# Interface edits in a minibinder against a flavin reductase-like protein

The starting design was an 84-residue, three-helix minibinder directed at a flavin reductase-like domain-containing protein from Actinomycetes. All structures and binding changes described here were computed by a model, not measured.

Target sequence: MSTHPVPDDERPARSRLHAVAMRGDDPGNDPRPDVEREFRNAMARLAAGVGVLSTLDPIGRACGLTVTAVSSVSLEPPLVLVCVKKDGFIHDALFVADGWSITFLAADQLDAAHYFARHRYPGDRDDFSPWRTSRADSGELILTGGMAAVTCVPHEMVDAGDHSVAIGRVVHIPEHMTGETPLIHGDRAYFAPGTPLA

Starting binder sequence: MTFEEKREFLKKQHAKLFKQFLEALAGSGLLPDSVFFSGDSSDDDDLVDAIYEFAKSEKGREKIYELFREFWKKFRKVRKELEK

Backbone model:
Amino acid sequence: MSTHPVPDDERPARSRLHAVAMRGDDPGNDPRPDVEREFRNAMARLAAGVGVLSTLDPIGRACGLTVTAVSSVSLEPPLVLVCVKKDGFIHDALFVADGWSITFLAADQLDAAHYFARHRYPGDRDDFSPWRTSRADSGELILTGGMAAVTCVPHEMVDAGDHSVAIGRVVHIPEHMTGETPLIHGDRAYFAPGTPLA
Amino acid sequence: MTFEEKREFLKKQHAKLFKQFLEALAGSGLLPDSVFFSGDSSDDDDLVDAIYEFAKSEKGREKIYELFREFWKKFRKVRKELEK
């Protein structure tokens, strides 16, 4: 749910995302190549776990962002990555934060996935009170109902087009995580896993 | 410039700009007189709570948004210039 005041001309029109009937135009009327649309559609098919990237914002408040672009990178040293949009609030916070964490959400945490994916205005404060949390040494909050979490210190930020790849060195694995079934995202929907195949 | 050198520079700029944000907020006359900005770490929690309570009113929220937006724009500009 968006909390932003809406002049429709300042954000993508919903009709562009539901495009064919609304446009009626030849392939040339989209200012972006067909590759961008096809790429977005293909990536939507990739099933992924769902995380909440957390840190402190530039004035020291706990904040979070729902992410799916998370991967392990290295074991020695232990490195993890997350991709964040350059125009997103959390992107610039990651440069100055003492650390950041990713909670891997459990299937019963869909409300958290939605909450931390919401649009935020400058100055908005995230409310973590609906969920049980623990606090990392670097000050950010971890949702202890999740499957697992990692806590990192900043290692590198890689410029990658309209995103940056934030690479963190894992310094702590939070304990007492109570999630038992992971939250999965794919095909623009959320799922719990079915019966394990092996 | 190494990532650590970029971080060190950006942390210094952040501290400078955050101090300007606090000074602008203190000079606004919109916070209760009981709120004091000392830079003590215990005052950070009190500051956050005071900003949150002030932001509950519509006028407080609008002023905080204005000042925070200006702080954020300045910091983002510094970060973007460093990335060049």

The binder sat on the target mainly through helices 1 and 3. On helix 1, Phe3 and Arg7 met target Phe95 and the strand around Pro154, while His14 and Phe18 reached the target's Pro58–Ile59 loop. Helix 3 laid aromatic side chains against that loop, and its Arg76 and Arg79 formed salt bridges with target Asp92. Each variant carried several edits to the incumbent, the best binder design at that point.

## The aromatic and arginine contacts of helices 1 and 3

F3Y/F18L/F71A/W72L changed the ring lying against target Phe95 and Pro154–Met157, along with rings on target Pro58 and Ile59. The variant was expected to be a much weaker binder than the starting design. It could not be placed reliably on the target, although lost nonpolar cover over that loop was a plausible cause.

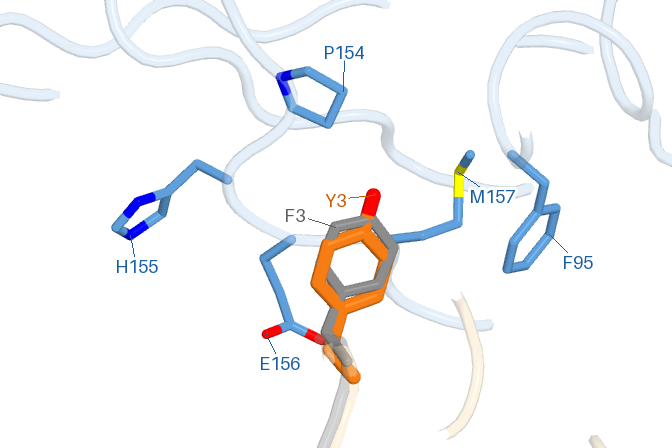
F3Y beside target Phe95 and Pro154–Met157, with the old side chain in gray, the new one in orange and target residues in blue. Each close-up shows one of several predicted models, with close polar atoms joined by dashes; the discussion ignores those that don't recur across predictions.

In H14Y/F68I/R76Y/E83D, the replaced histidine had hydrogen-bonded to the target's Pro58 backbone, and the phenylalanine had touched target Ile59, Pro122 and Gly123. Arg76 had paired with target Asp92, and Glu83 had faced the like charge of target Asp159. A weaker binder was expected. Its position was uncertain, so contacts could not explain the decline.

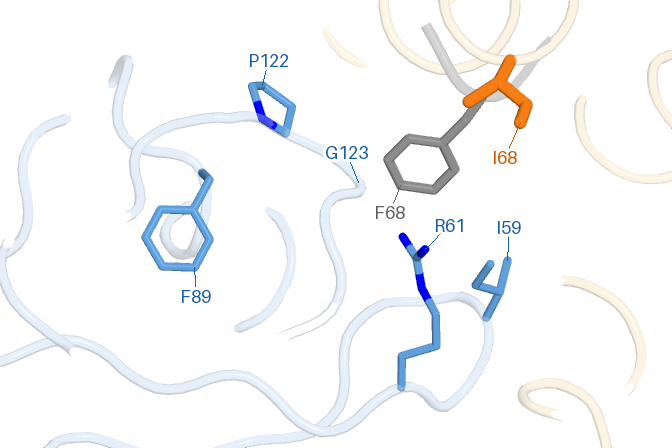
F68I near target Ile59, Phe89 and Pro122.

F3Y/R7K/F68I/R79Y combined the same edits at Phe3 and Phe68 with replacement of Arg7, which bonded to the backbone of target Phe95 and Ala97, and Arg79, a partner of target Asp92. This was expected to be a far weaker binder. No dependable complex emerged; losing the arginines' polar contacts may have contributed.

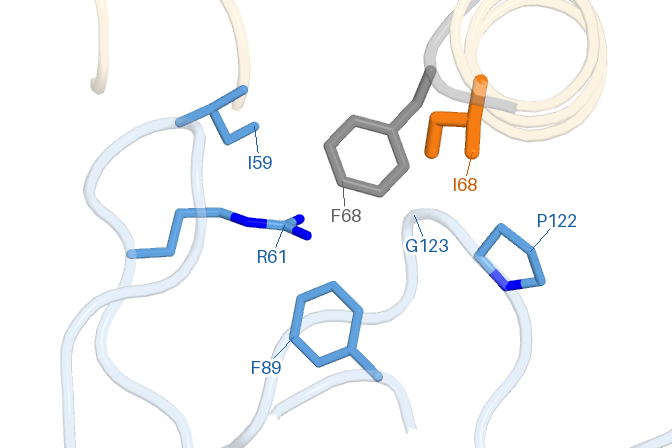
F68I overlaid on the earlier pose, near target Ile59, Phe89 and Pro122.

F3H/R7V/F71Y/W72Y altered both the helix 1 contacts around target Phe95 and the helix 3 rings on target Pro58. The expectation was a much weaker binder, with no well-defined placement. Valine cannot make arginine's side-chain hydrogen bonds, but its effect was inseparable from the ring changes.

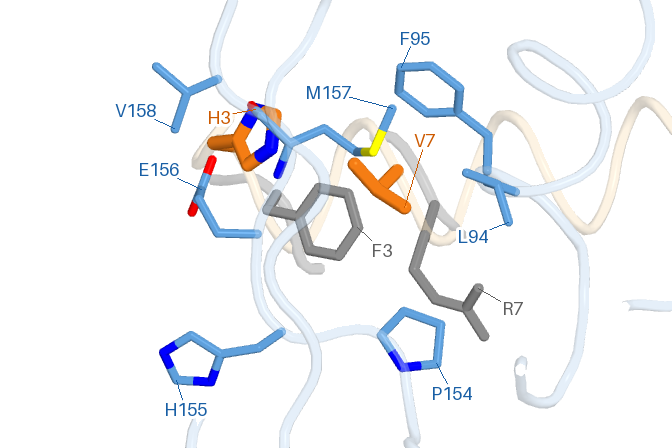
F3H/R7V overlaid on the earlier pose, beside target Phe95 and Pro154–Val158.

## The target's loops and the Asp92 helix

F3Y/H14N/D40A/Y65Q edited the ring on target Phe95, the histidine on target Pro58 and Val96, a loop aspartate with no steady contact, and a tyrosine that touched target Gly123 and bonded to Asp124. The variant was expected to be a stronger binder and became the incumbent. Tyr3 kept the old packing, Asn14 kept the bond to target Pro58, and Gln65 retained only Gly123, while binder Phe71 gained target Ile59. A better fit on that loop may have helped, though no single edit could be credited.

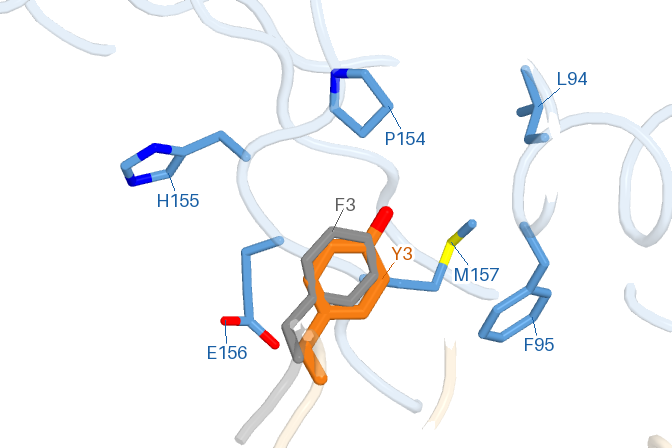
F3Y against target Leu94, Phe95 and Pro154–Met157.

S38I/V48I/W72Q/R76K replaced a serine off the interface, a valine grazing target Ile59, a tryptophan now on target Phe89 and Pro122, and an arginine engaging target Lys86–Gly88 and Asp92. Predicted binding was about the same, and the incumbent stayed. Gln72 and Lys76 made only marginal contact, and packing on target Gly123 by Gln65 and on target Phe89 by Phe68 disappeared. The contacts did not explain why this cost so little.

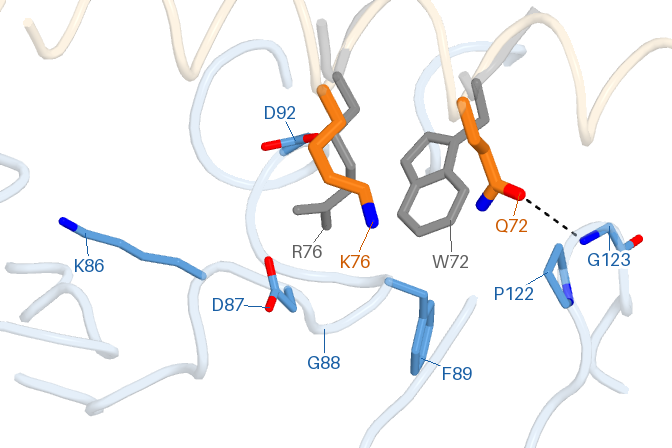
W72Q/R76K near target Asp87, Phe89, Asp92 and Pro122.

R7D/A55G/R61E/K80N changed the arginine bonded to the backbone of target Phe95 and Ala97, an alanine brushing target Arg125, the binder's own noncontacting Arg61, and a lysine paired with target Asp87. It was expected to be a much weaker binder, and its placement was unreliable. Aspartate cannot donate hydrogen bonds to backbone carbonyls, and added negative charge probably suited this acidic region poorly.

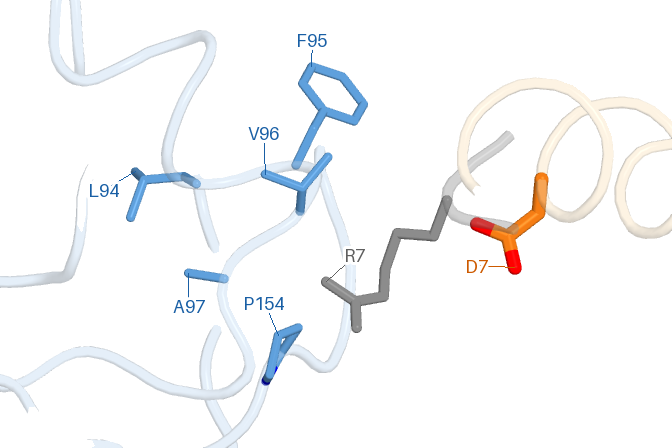
R7D overlaid on the earlier pose, beside target Leu94–Ala97 and Pro154.

Before F18Y/R61M/Q65S/K80Y, Phe18 touched target Ile59, binder Arg61 had no steady partner, Gln65 touched target Gly123, and Lys80 paired with target Asp87. The variant was expected to be a comparable binder and was not retained. Tyr18 kept its packing, Met61 grazed target Arg125, and Ser65 bonded to the target's Gly123 backbone, perhaps offsetting the lost salt bridge.

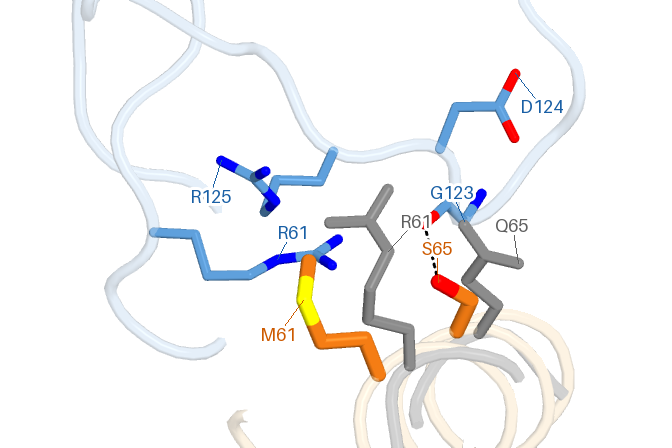
R61M/Q65S near target Arg61 and Gly123–Arg125.

S41Q/V48S/F68E/W72L replaced a noncontacting serine, the valine near target Ile59, and two aromatics. Both rings had rested on target Phe89 and Pro122, with Phe68 also reaching target Asp57, Ile59 and Gly123. A much stronger binder was expected, and all four edits were carried forward. Glu68 formed salt bridges with target Arg61 and Arg125, Leu72 settled on target Pro58 and Ile59, and Tyr3 and Arg7 gained bonds to the target's Leu94 backbone. Charge pairing and repacking probably outweighed the contacts lost by binder Phe18 and Gln65, although no edit was isolated.

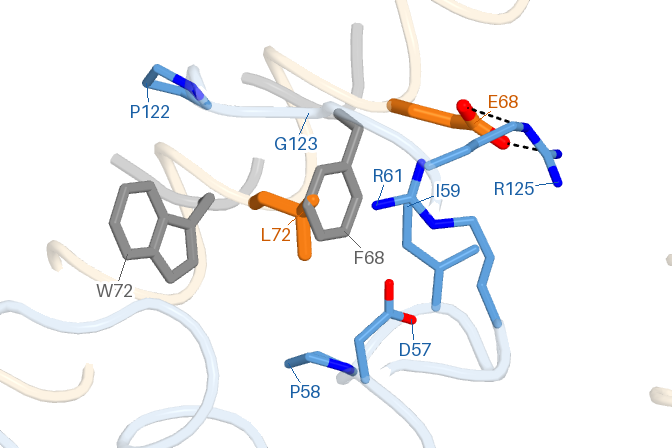
F68E/W72L among target Pro58, Ile59, Arg61 and Arg125.

## Around target Phe95 and Pro58

Y3H/R7K/F75V/R79F altered residues surrounding the target's Asp92–Val96 stretch. Tyr3 and Arg7 had bonded to its backbone, Phe75 had lain against it and target Pro58, and Arg79 had paired with target Asp92. The variant was expected to be a far weaker binder than the new incumbent. No trustworthy pose was obtained, but disruption of both polar contacts and packing was a likely cause.

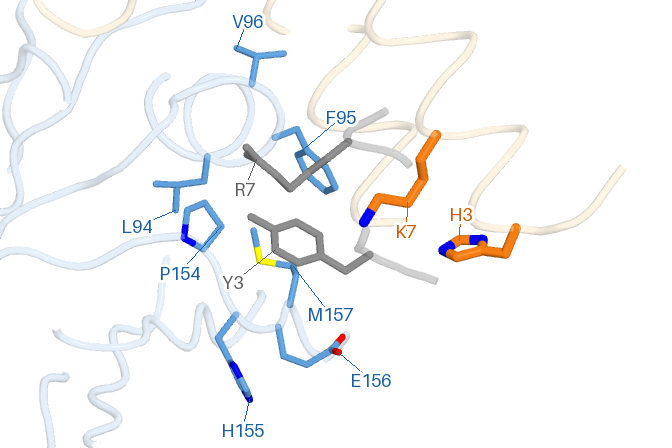
Y3H/R7K overlaid on the earlier pose, beside target Leu94, Phe95 and Pro154.

I51V/L72Q/F75Y/E83Q edited Leu72, on target Pro58 and Ile59, and Phe75, on target Pro58, Asp92 and Val96. Ile51 had only brushed target Arg125, and Glu83 target His91 and Phe95. The prediction was for a much weaker binder. Gln72 bonded to target Asp57 and Tyr75 to the target's Asp92 backbone, but helix 1 lost its bonds to target Leu94. The new hydrogen bonds may not have repaid that loss and the cost of burying polar groups.

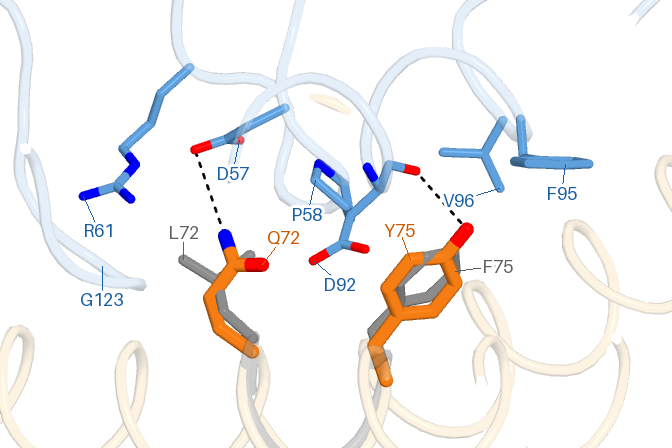
L72Q/F75Y near target Asp57, Pro58, Asp92 and Val96.

R7M/I64E/E68Q/R79K replaced the arginine bonded to target Leu94, Phe95 and Ala97, an isoleucine grazing target Arg125, the glutamate paired with target Arg61 and Arg125, and the arginine on target Asp92. It was expected to be a much weaker binder. The complex was too uncertain to inspect, though methionine could not reproduce those backbone bonds, nor glutamine the salt bridges.

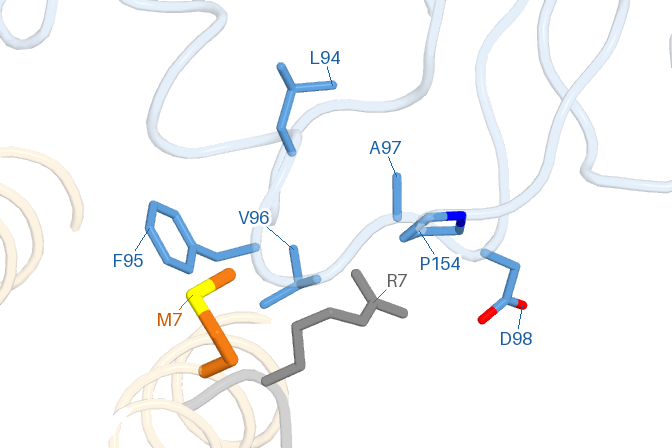
R7M overlaid on the earlier pose, beside target Leu94–Asp98.

N14E/D33P/E53P/F71A changed the asparagine bonded to target Pro58 and the ring on target Pro58 and Ile59, and put prolines at noncontacting sites. A far weaker binder was expected. Glu14 touched target Pro58 and Val96 without the hydrogen bond, Ala71 scarcely reached target Ile59, and the bonds to target Leu94 disappeared. A looser hold on the loop probably contributed, and Pro53 may have strained binder helix 2.

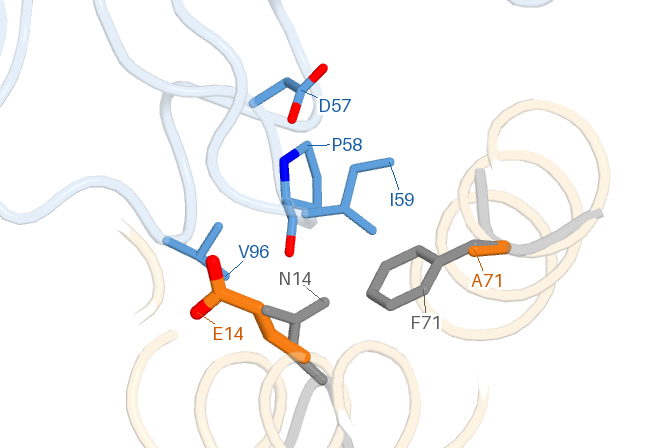
N14E/F71A around target Pro58, Ile59 and Val96.

Y3N/K11Y/I51V/E68M edited the ring against target Phe95 and Pro154–Met157, the lysine paired with target Asp98, the isoleucine near target Arg125, and the glutamate between the target's arginines. This variant was expected to be a much weaker binder and could not be positioned with confidence. Removing a large ring together with charged partners offered a possible explanation.

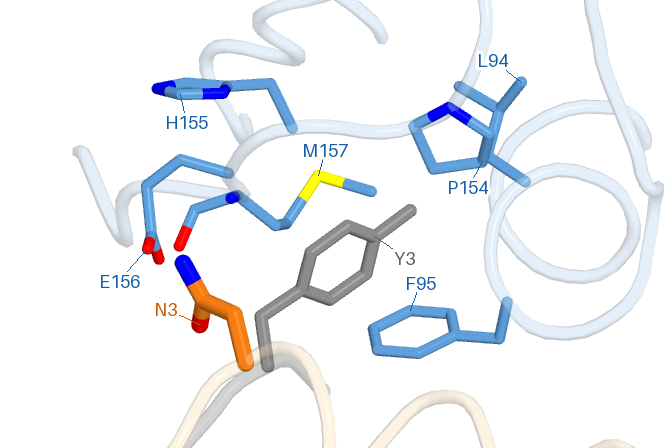
Y3N overlaid on the earlier pose, beside target Phe95 and Pro154–Met157.

## The interface rim and the helix 1 face

D44Q/K63R/I64L/K73L involved residues with no steady target contact, apart from a light touch between Ile64 and target Arg125. The variant was expected to be a stronger binder and replaced the incumbent. Gln44 just reached target Ile59, Leu64 still grazed target Arg125, and the others stayed off the interface. These contacts did not account for the gain.

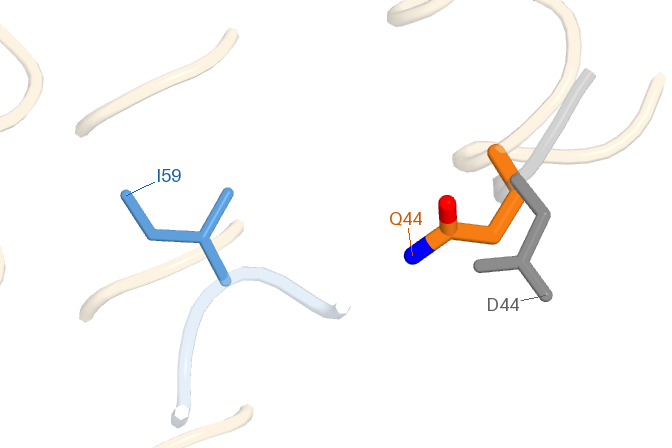
D44Q near target Ile59, with the old binder overlaid on the new pose.

Y3F/R7G/F18L/R79H replaced the residues bonded to the target's Leu94 backbone, a ring touching target Ile59, and the arginine engaging target Lys86 and Asp92. It was expected to be a weaker binder. Phe3 kept its packing but not the hydrogen bond, Gly7 hardly touched target Phe95, and Leu18 lost contact. His79 held target Asp92 by a hydrogen bond instead of a salt bridge, and Lys11 lost its pairing with target Asp98. The thinner polar network was a likely cause.

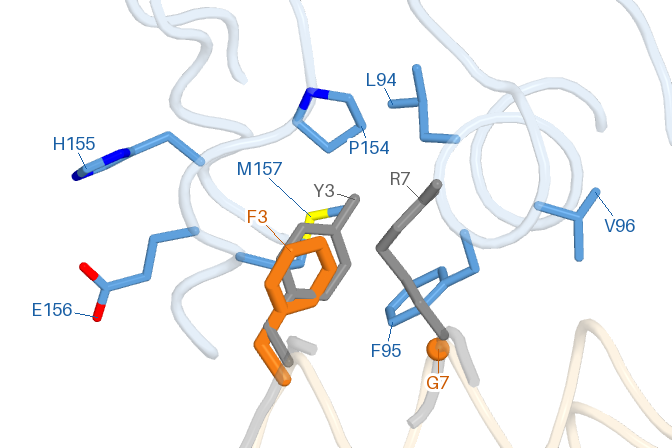
Y3F/R7G beside target Leu94, Phe95 and Pro154–Met157.

In L10M/N14T/F71M/K80N, the old residues had respectively touched target Phe95, bonded to Pro58, covered Pro58 and Ile59, and paired with Asp87. A much weaker binder was expected. Met10 and Thr14 made only glancing contacts, Met71 kept target Ile59 alone, Asn80 had no steady partner, and Arg79 left target His91. These scattered losses probably added up.

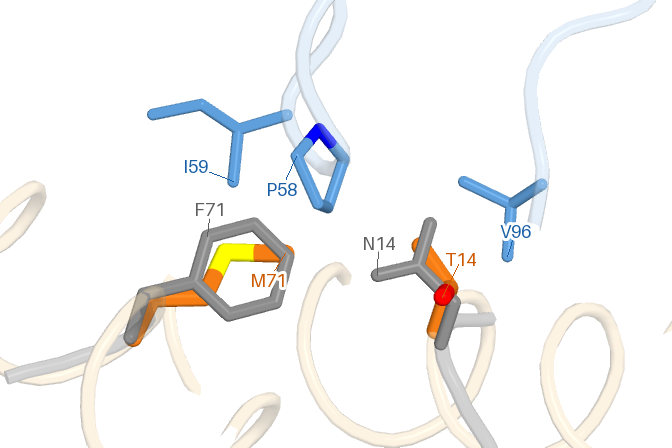
N14T/F71M near target Pro58, Ile59 and Val96.

## The whole interface

The best design combined F3Y/H14N/D40A/Y65Q, S41Q/V48S/F68E/W72L and D44Q/K63R/I64L/K73L. It was expected to be a much stronger binder than the start, and its interface was predicted with confidence.

Final binder sequence: MTYEEKREFLKKQNAKLFKQFLEALAGSGLLPDSVFFSGAQSDQDDLSDAIYEFAKSEKGRERLQELEREFLLKFRKVRKELEK

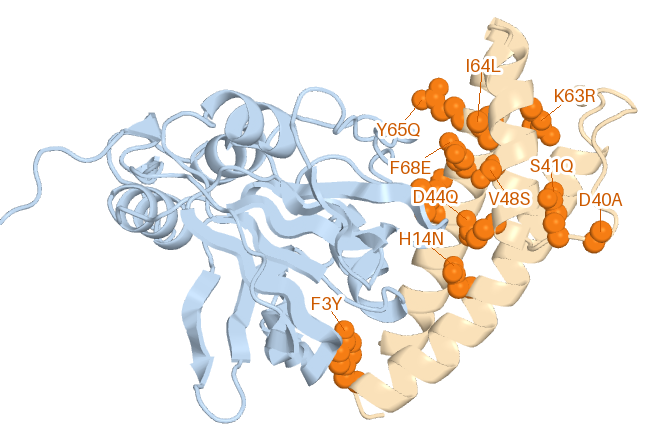
The final complex, with the target in pale blue, the binder in pale orange and side chains that differ from the start as orange spheres.

Because edits always came in groups, preferences at single positions remained inferences. On binder helix 1, the predictions favored a large aromatic at position 3 against target Phe95 and Pro154–Met157, with tyrosine also able to bond to the target's Leu94 backbone. They favored Arg7 for the backbone of target Leu94, Phe95 and Ala97, Leu10 against target Phe95, Lys11 opposite target Asp98, and a hydrogen-bond donor such as Asn14 at target Pro58.

On helix 3, they favored Glu68 between target Arg61 and Arg125, nonpolar Phe71, Leu72 and Phe75 across target Pro58, Ile59 and Val96, and Arg79 at target Asp92. Binder Arg76 and Lys80 added salt bridges, but each was replaced in a variant with little predicted change.

Every variant that replaced binder Arg7, Phe71 or Arg79 was expected to be a weaker binder, even with a similar side chain, so the predictions argued most consistently against those edits. They also disfavored variants that neutralized Glu68 or placed polar groups at positions 72 and 75 together.